# Mutating a minibinder against a Uma2 family endonuclease

The binder covers a surface made mostly of loops, where prolines lie among charged and polar side chains beside a short stretch of helix. This surface belongs to our target, a Uma2 family endonuclease from Sphingomonas.

Target sequence: MSPQHRPQGYLKDELAYRLRRKLKDRETPLHVATEQSVAILPHSEPQPDIILTTEPRGAGAIPVDSVALVVEVSASTLRFDLEDKARMYAAAGVPEYWVADVNARIIHRLWTPKGETYAERREGAFGEPIAAAAISGLAVETAGL

Starting binder, 63 residues: NFRFRSAEGERLWREAMRLLRRLLRKVKDPGERAVLIREVKRNRGNPERALEIAQSTLRRMSQ

The predicted pose of the binder on its target:
């Protein structure tokens, strides 16, 4: 199989784990959900790789109003993740959106949704702590990814 | 202001708001507070659901 698929899967698993660890270190209503759909009206139900949400575990798609952060791990779909998906999440009011670029080994952070765009964008390299902009003090270590 | 059709609905909403205030004493980050408030309060018309969200969140944070 393509080597790109194995690095993508490893990155998804490890980022989710490290985010869970960082959330356990703080008094937070947020938890990590993976492999779950987000309900975006009128009929969009994306399944992002990683979601930080206040929604209790249960049946049905996660309401977008409960979502603080969406993370997509991107290998072969980078343009779609940075264009179409970014427009969708911004229009839905998701406060912050990350695209982890497996090939370039950087994380694109987008925040401050305004209409169909995020007003702010910054890149962080793997190996450095990557901090959330919309949630103070939430940073994930990327060393060893 | 929204008025509930029953005393039970009004009671459940008051309890959900009590729990939300308790949660907000623990949650200091403005972004996390905003998301939590938005989710609980969007359920004003469904006080059972609002209470479930607040209760589940409190249980999760107490572990």
């Amino acid at each position: 199989m393509s080597p790109q698929h194995r690095p993508q899967g490893y990155l998804k698993d490890e980022l989710a784990y490290r985010l869970r660890r960082k959330l356990k270190d703080r008094e937070t209503p947020l938890h990590v959900a993976t492999e779950q759909s987000v309900a975006i009206l009128p009929h969009s139900e994306p399944q992002p790789d990683i979601i930080l949400t206040t929604e209790p575990r249960g049946a049905g798609a996660i309401p977008v109003d409960s979502v603080a952060l969406v993370v997509e791990v991107s290998a072969s779909t980078l343009r779609f993740d940075l264009e179409d998906k970014a427009r969708m999440y911004a229009a839905a009011g998701v406060p912050e959106y990350w695209v982890a670029d497996v090939n370039a080994r950087i994380i694109h952070r987008l925040w401050t949704p305004k209409g169909e765009t995020y007003a702010e964008r910054r890149e962080g390299a793997f190996g450095e702590p990557i901090a959330a902009a919309a949630i103070s003090g939430l940073a994930v270590e990327t060393a060893g990814l | 202001n929204f008025r509930f059709r029953s005393a039970e609905g009004e009671r459940l909403w008051r309890e959900a708001m009590r729990l939300l205030r308790r949660l907000l004493r623990k949650v200091k980050d403005p972004g996390e507070r905003a998301v939590l408030i938005r989710e609980v309060k969007r359920n004003r018309g469904n006080p059972e659901r609002a209470l479930e969200i607040a209760q589940s969140t409190l249980r999760r944070m107490s572990q």

Every structure and binding outcome here is computed rather than measured. Each variant is made from the best design so far, the incumbent, and compared with it.

## E32D, R38D and R42K

In binder helix 2, Glu32 forms a salt bridge with target Arg26, hydrogen-bonds to Thr28 and rests against Pro29, Leu30 and Ile135. Binder Arg38 and Arg42 touch target Asp65. Do these mutations make the design a weaker predicted binder?

Prediction: Yes, far weaker, with no reliable placement on the target. Shorter side chains may miss their partners, but the effects cannot be separated.

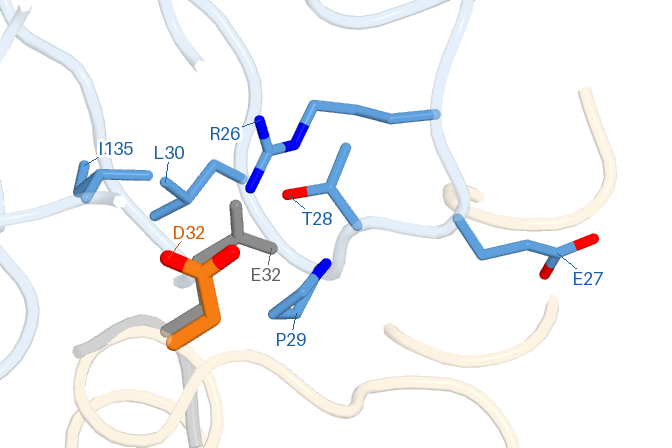
E32D overlaid on the incumbent's pose, with the old side chain gray, the new one orange, and target residues including Arg26 and Thr28 blue. Each close-up shows one of several predicted models, with close polar atoms joined by dashes; the text counts only contacts that most of the models share.

## K26R, V27L and I53F

Binder Lys26 grazes target Glu27, while binder Val27 and Ile53 meet target Pro29 and Pro56, respectively. Does enlarging all three cost us any predicted binding?

Prediction: Yes, binding is lost, and the docking becomes uncertain. Extra bulk may fit poorly against the prolines.

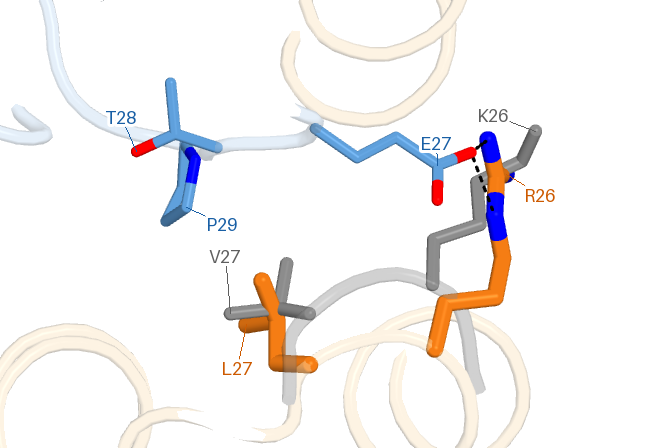
V27L and K26R beside target Glu27, Thr28 and Pro29.

## E39D

Binder Glu39, in helix 2, hydrogen-bonds to target Thr54 and the backbone of Glu55, close to that residue's negative charge. Does E39D improve or worsen modelled binding?

Prediction: It worsens it greatly, leaving no dependable pose. Aspartate keeps the repulsive charge and, being one carbon shorter, probably misses the hydrogen bonds.

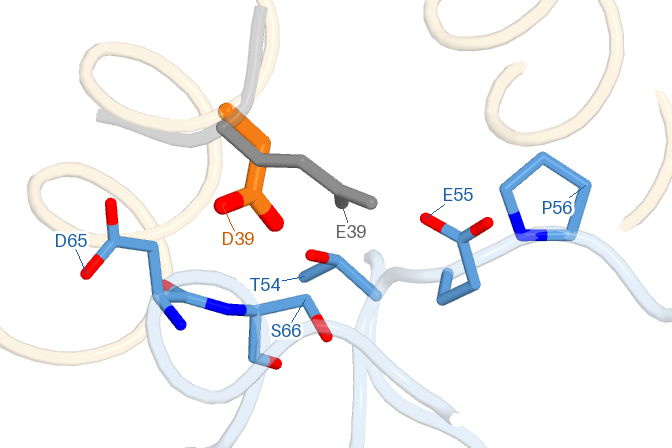
E39D overlaid on the incumbent's pose near target Thr54 and Glu55.

## K26R, E32N and V35S

Binder Lys26 and Glu32 meet the target loop containing Arg26, and binder Val35 lies against target Ser66 and Ala68. Do these mutations weaken or strengthen the expected grip?

Prediction: They weaken it sharply, and no clear complex emerges. Losing a salt bridge and a nonpolar contact could both contribute.

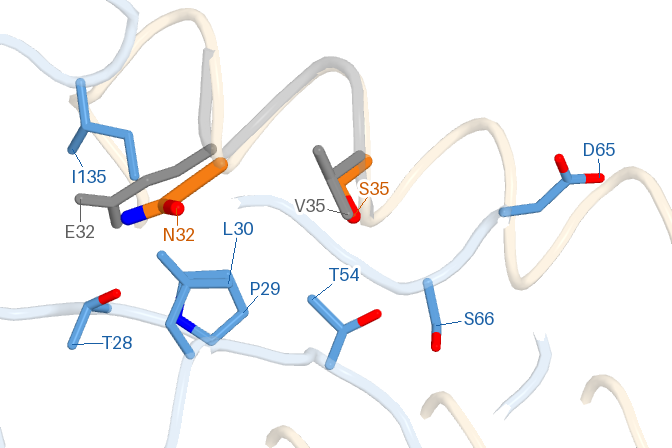
E32N and V35S overlaid on the incumbent's pose near target Thr28 and Ser66.

## E32R

This mutation reverses the charge of binder Glu32, the partner of target Arg26. Does it make a weaker predicted binder?

Prediction: Yes, much weaker, without a settled position on the target. The two arginines probably repel each other.

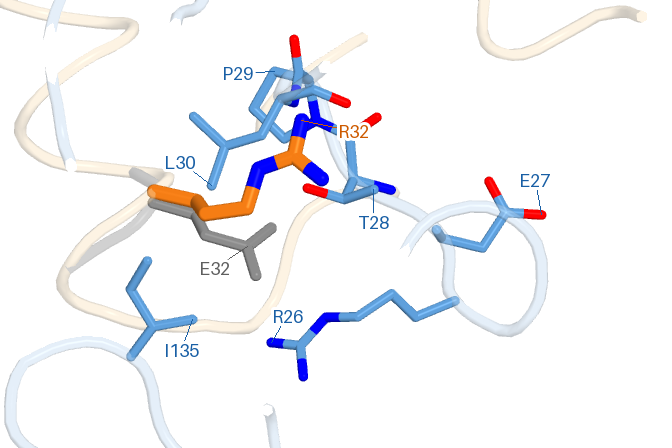
E32R overlaid on the incumbent's pose near target Arg26 and Ile135.

## E39Y

An aromatic ring replaces binder Glu39, which touches target Thr54, Glu55 and Ser66. Does this cost us anything in computed binding?

Prediction: No, it gains binding and becomes the incumbent. Tyr39 hydrogen-bonds to target Glu55 and nestles against Pro63, Asp65 and Ser66. It likely relieves the charge repulsion while offering a broad packing surface.

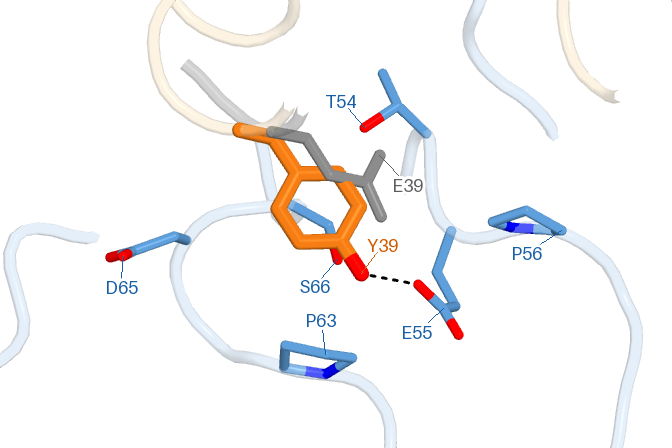
E39Y among target Glu55, Pro63, Asp65 and Ser66.

## Y39K

Binder Tyr39, hydrogen-bonded to target Glu55, gives way to a positive lysine. Does that improve or worsen predicted binding?

Prediction: It worsens it severely, and the binder's placement becomes doubtful. An opposite charge is apparently not enough, perhaps because a flexible chain cannot pack as a ring does.

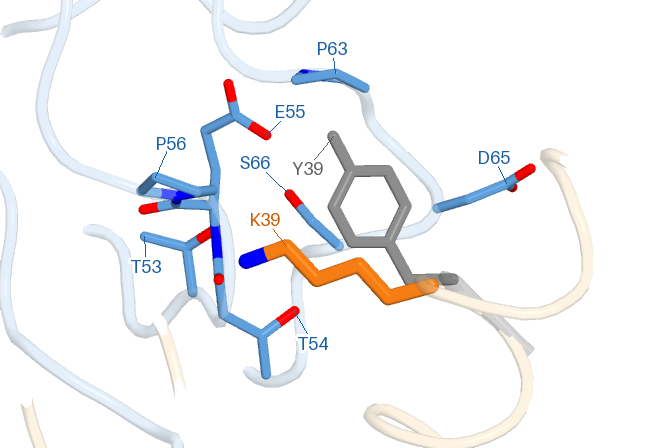
Y39K overlaid on the incumbent's pose near target Glu55 and Asp65.

## R49Y, R60N and M61P

In binder helix 3, Arg49 pairs with target Glu55. Binder Arg60 hydrogen-bonds to the backbone of target Pro29, and binder Met61 covers target Glu27 through Pro29. Do these mutations weaken or strengthen the modelled grip?

Prediction: They weaken it greatly. Tyr49 and Pro61 only brush target Pro63 and His31, respectively, and Asn60 lies against target Pro56. Binder Ile53 and Thr57 lose their proline contacts, although binder Ser62 gains a backbone hydrogen bond to target Thr28. The helix seems to shift as its polar anchors disappear, and proline may distort its end.

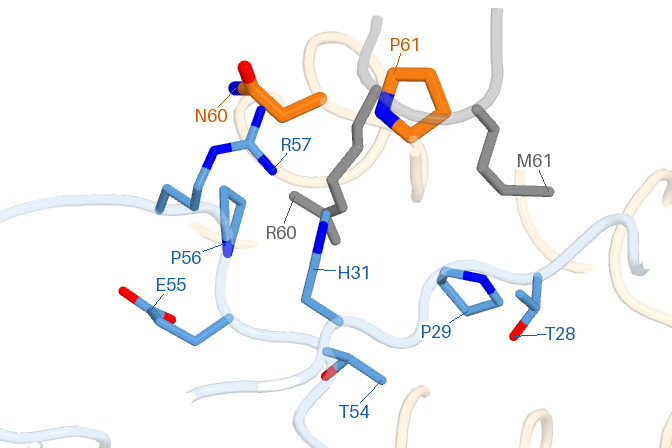
R60N and M61P near target Pro29, His31 and Pro56.

## I53K

Binder Ile53, in helix 3, rests on target Pro56. Does lysine here make a weaker predicted binder?

Prediction: Yes, weaker. Lys53 finds no lasting partner, and binder Arg49 loses its salt bridge to target Glu55, though binder Arg38 gains one to target Asp65. The proline ring probably prefers a compact, nonpolar neighbor.

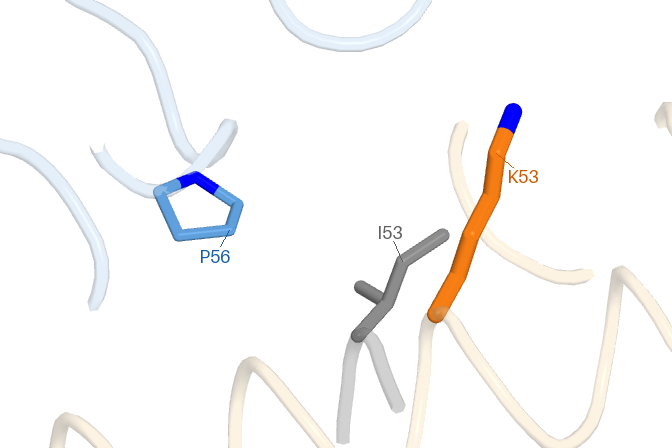
I53K beside target Pro56.

## Y39H

Binder Tyr39 touches target Glu55, Pro63, Asp65 and Ser66. Does histidine's smaller ring cost us any expected binding?

Prediction: No, it gains a great deal and becomes the incumbent. His39 hydrogen-bonds to both target Thr54 and Glu55, and binder Leu36 now reaches Thr54 too. A compact ring with two nitrogens seems to supply hydrogen bonds as glutamate does, without the repulsion.

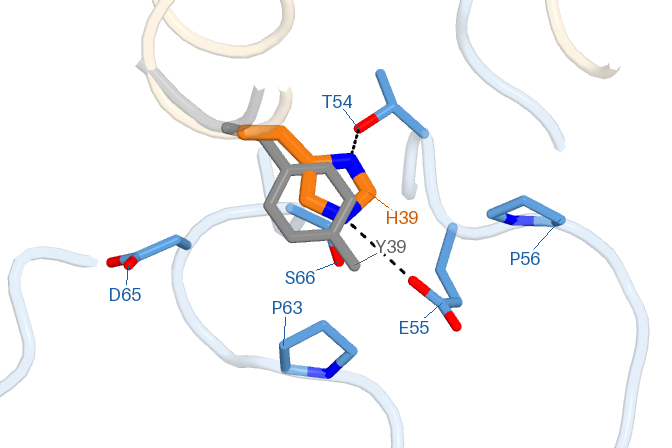
Y39H among target Thr54, Glu55 and Ser66.

## L36Q, R38H and R42K

Binder Leu36 touches target Pro29 and Thr54. Binder Arg38 hydrogen-bonds to the target backbone at Asp65, Val67 and Gly93, while binder Arg42 forms a salt bridge with Asp65. Do these helix 2 mutations improve or worsen computed binding?

Prediction: They make it far worse, with no trustworthy docking. Nonpolar packing and polar anchoring may both suffer, and no single mutation can be blamed.

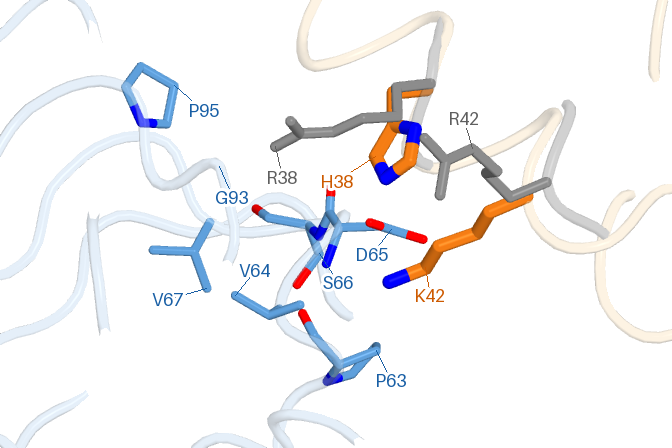
R38H and R42K overlaid on the incumbent's pose near target Asp65, Val67 and Gly93.

## K41R

Binder Lys41, in helix 2, has no persistent contact with the target. Does arginine weaken or strengthen the predicted grip?

Prediction: Neither, the grip is essentially unchanged, and the incumbent stays. Arg41 keeps the charge and also finds no partner, which likely explains the tolerance.

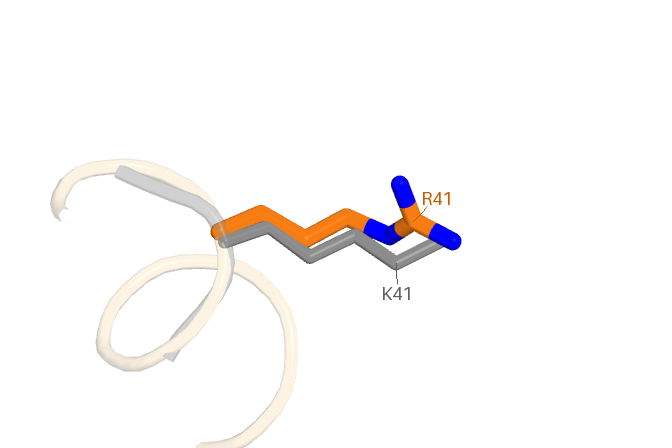
K41R, with no target residue close enough to draw.

## R38Q

Binder Arg38 reaches the target backbone at Asp65, Val67 and Gly93. Does glutamine make a weaker modelled binder?

Prediction: No, binding is about the same, and the mutation is not carried forward. Gln38 hydrogen-bonds only to the Asp65 backbone, suggesting that arginine's charge and longer reach are dispensable here.

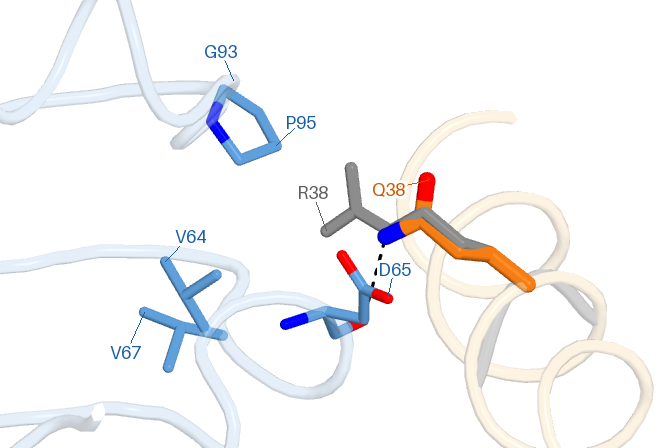
R38Q near target Asp65, Val67 and Gly93.

## R5K, A54V and S56A

Binder Arg5, in a loop, and Ala54, in helix 3, make no sustained target contact, while binder Ser56 touches target Pro56. Do these mutations cost us any predicted binding?

Prediction: No, they gain binding, and all three enter the incumbent. Ala56 still meets target Pro56, while Lys5 and Val54 remain outside the interface. Alanine favors helices and may suit the nonpolar ring, but the contacts do not reveal which mutation helps.

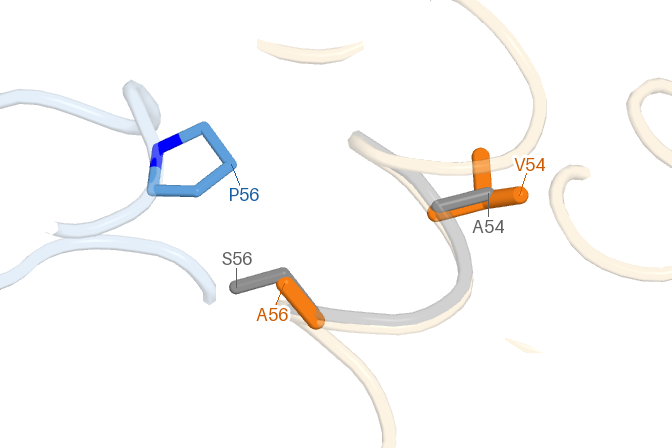
S56A and A54V with target Pro56.

## E32N

A shorter, neutral amide replaces binder Glu32, which engages target Arg26, Thr28, Pro29, Leu30 and Ile135. Does this improve or worsen expected binding?

Prediction: It worsens it greatly. Asn32 keeps the hydrogen bond to target Thr28 but loses the Arg26 salt bridge and the Ile135 contact. This suggests that the site needs glutamate's charge, its reach, or both.

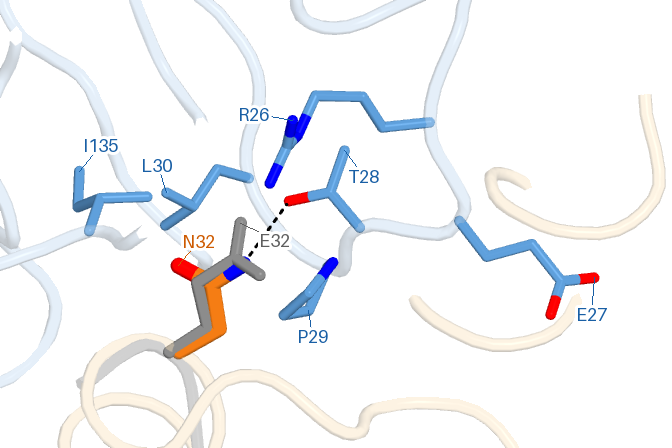
E32N near target Arg26, Thr28 and Ile135.

## V27I, E32Y and V35A

Binder Val27 touches target Pro29, binder Glu32 pairs with target Arg26, and binder Val35 meets target Ser66 and Ala68. Do these mutations weaken or strengthen the computed grip?

Prediction: They weaken it sharply, leaving the complex ill defined. Losing Glu32 is a plausible cause, given the single mutations there, though the other two may contribute.

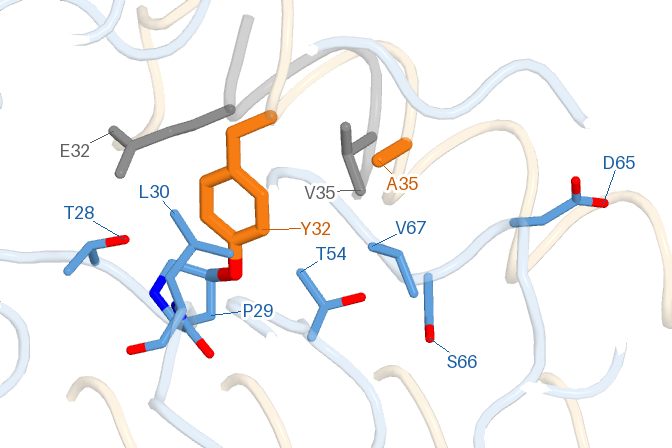
E32Y and V35A near target Pro29, Leu30 and Ser66.

## What this target wants from a binder

The best design carries R5K, E39H, A54V and S56A. It is predicted to bind far better than the starting design, through a confidently modelled interface.

Final sequence: NFRFKSAEGERLWREAMRLLRRLLRKVKDPGERAVLIRHVKRNRGNPERALEIVQATLRRMSQ

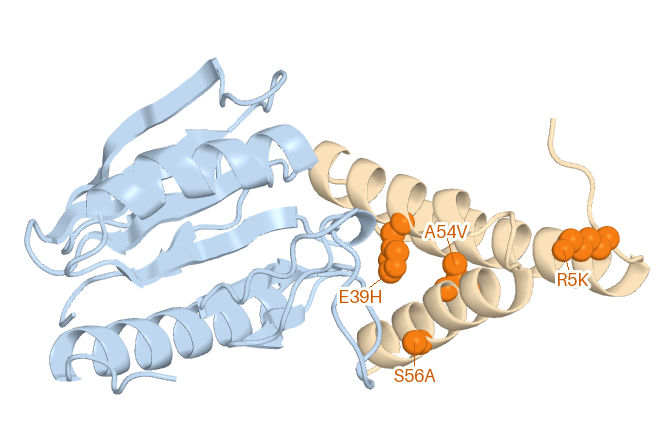
The final complex, with the target pale blue, the binder pale orange and the side chains that differ from the start as orange spheres.

The predictions favor two anchors on binder helix 2. Position 32 wants glutamate to pair with target Arg26. Position 39 wants a hydrogen-bonding ring beside target Thr54 and Glu55, with histidine well ahead of tyrosine.

Around these, the favored design keeps binder Val27, Leu36 and Met61 against target Pro29, binder Ile53 and Ala56 against target Pro56, and binder Val35 against target Ser66 and Ala68. Binder Arg42, Arg49 and Arg60 add polar contacts. Apart from Ile53, these residues are mutated only in groups, so their individual importance is uncertain. Binder position 38 tolerates glutamine, and position 41 tolerates arginine.

The predictions argue against replacing binder Glu32, putting aspartate or lysine at position 39, or putting lysine at position 53. They also disfavor removing the interface arginines of helix 3 while introducing a proline near its end.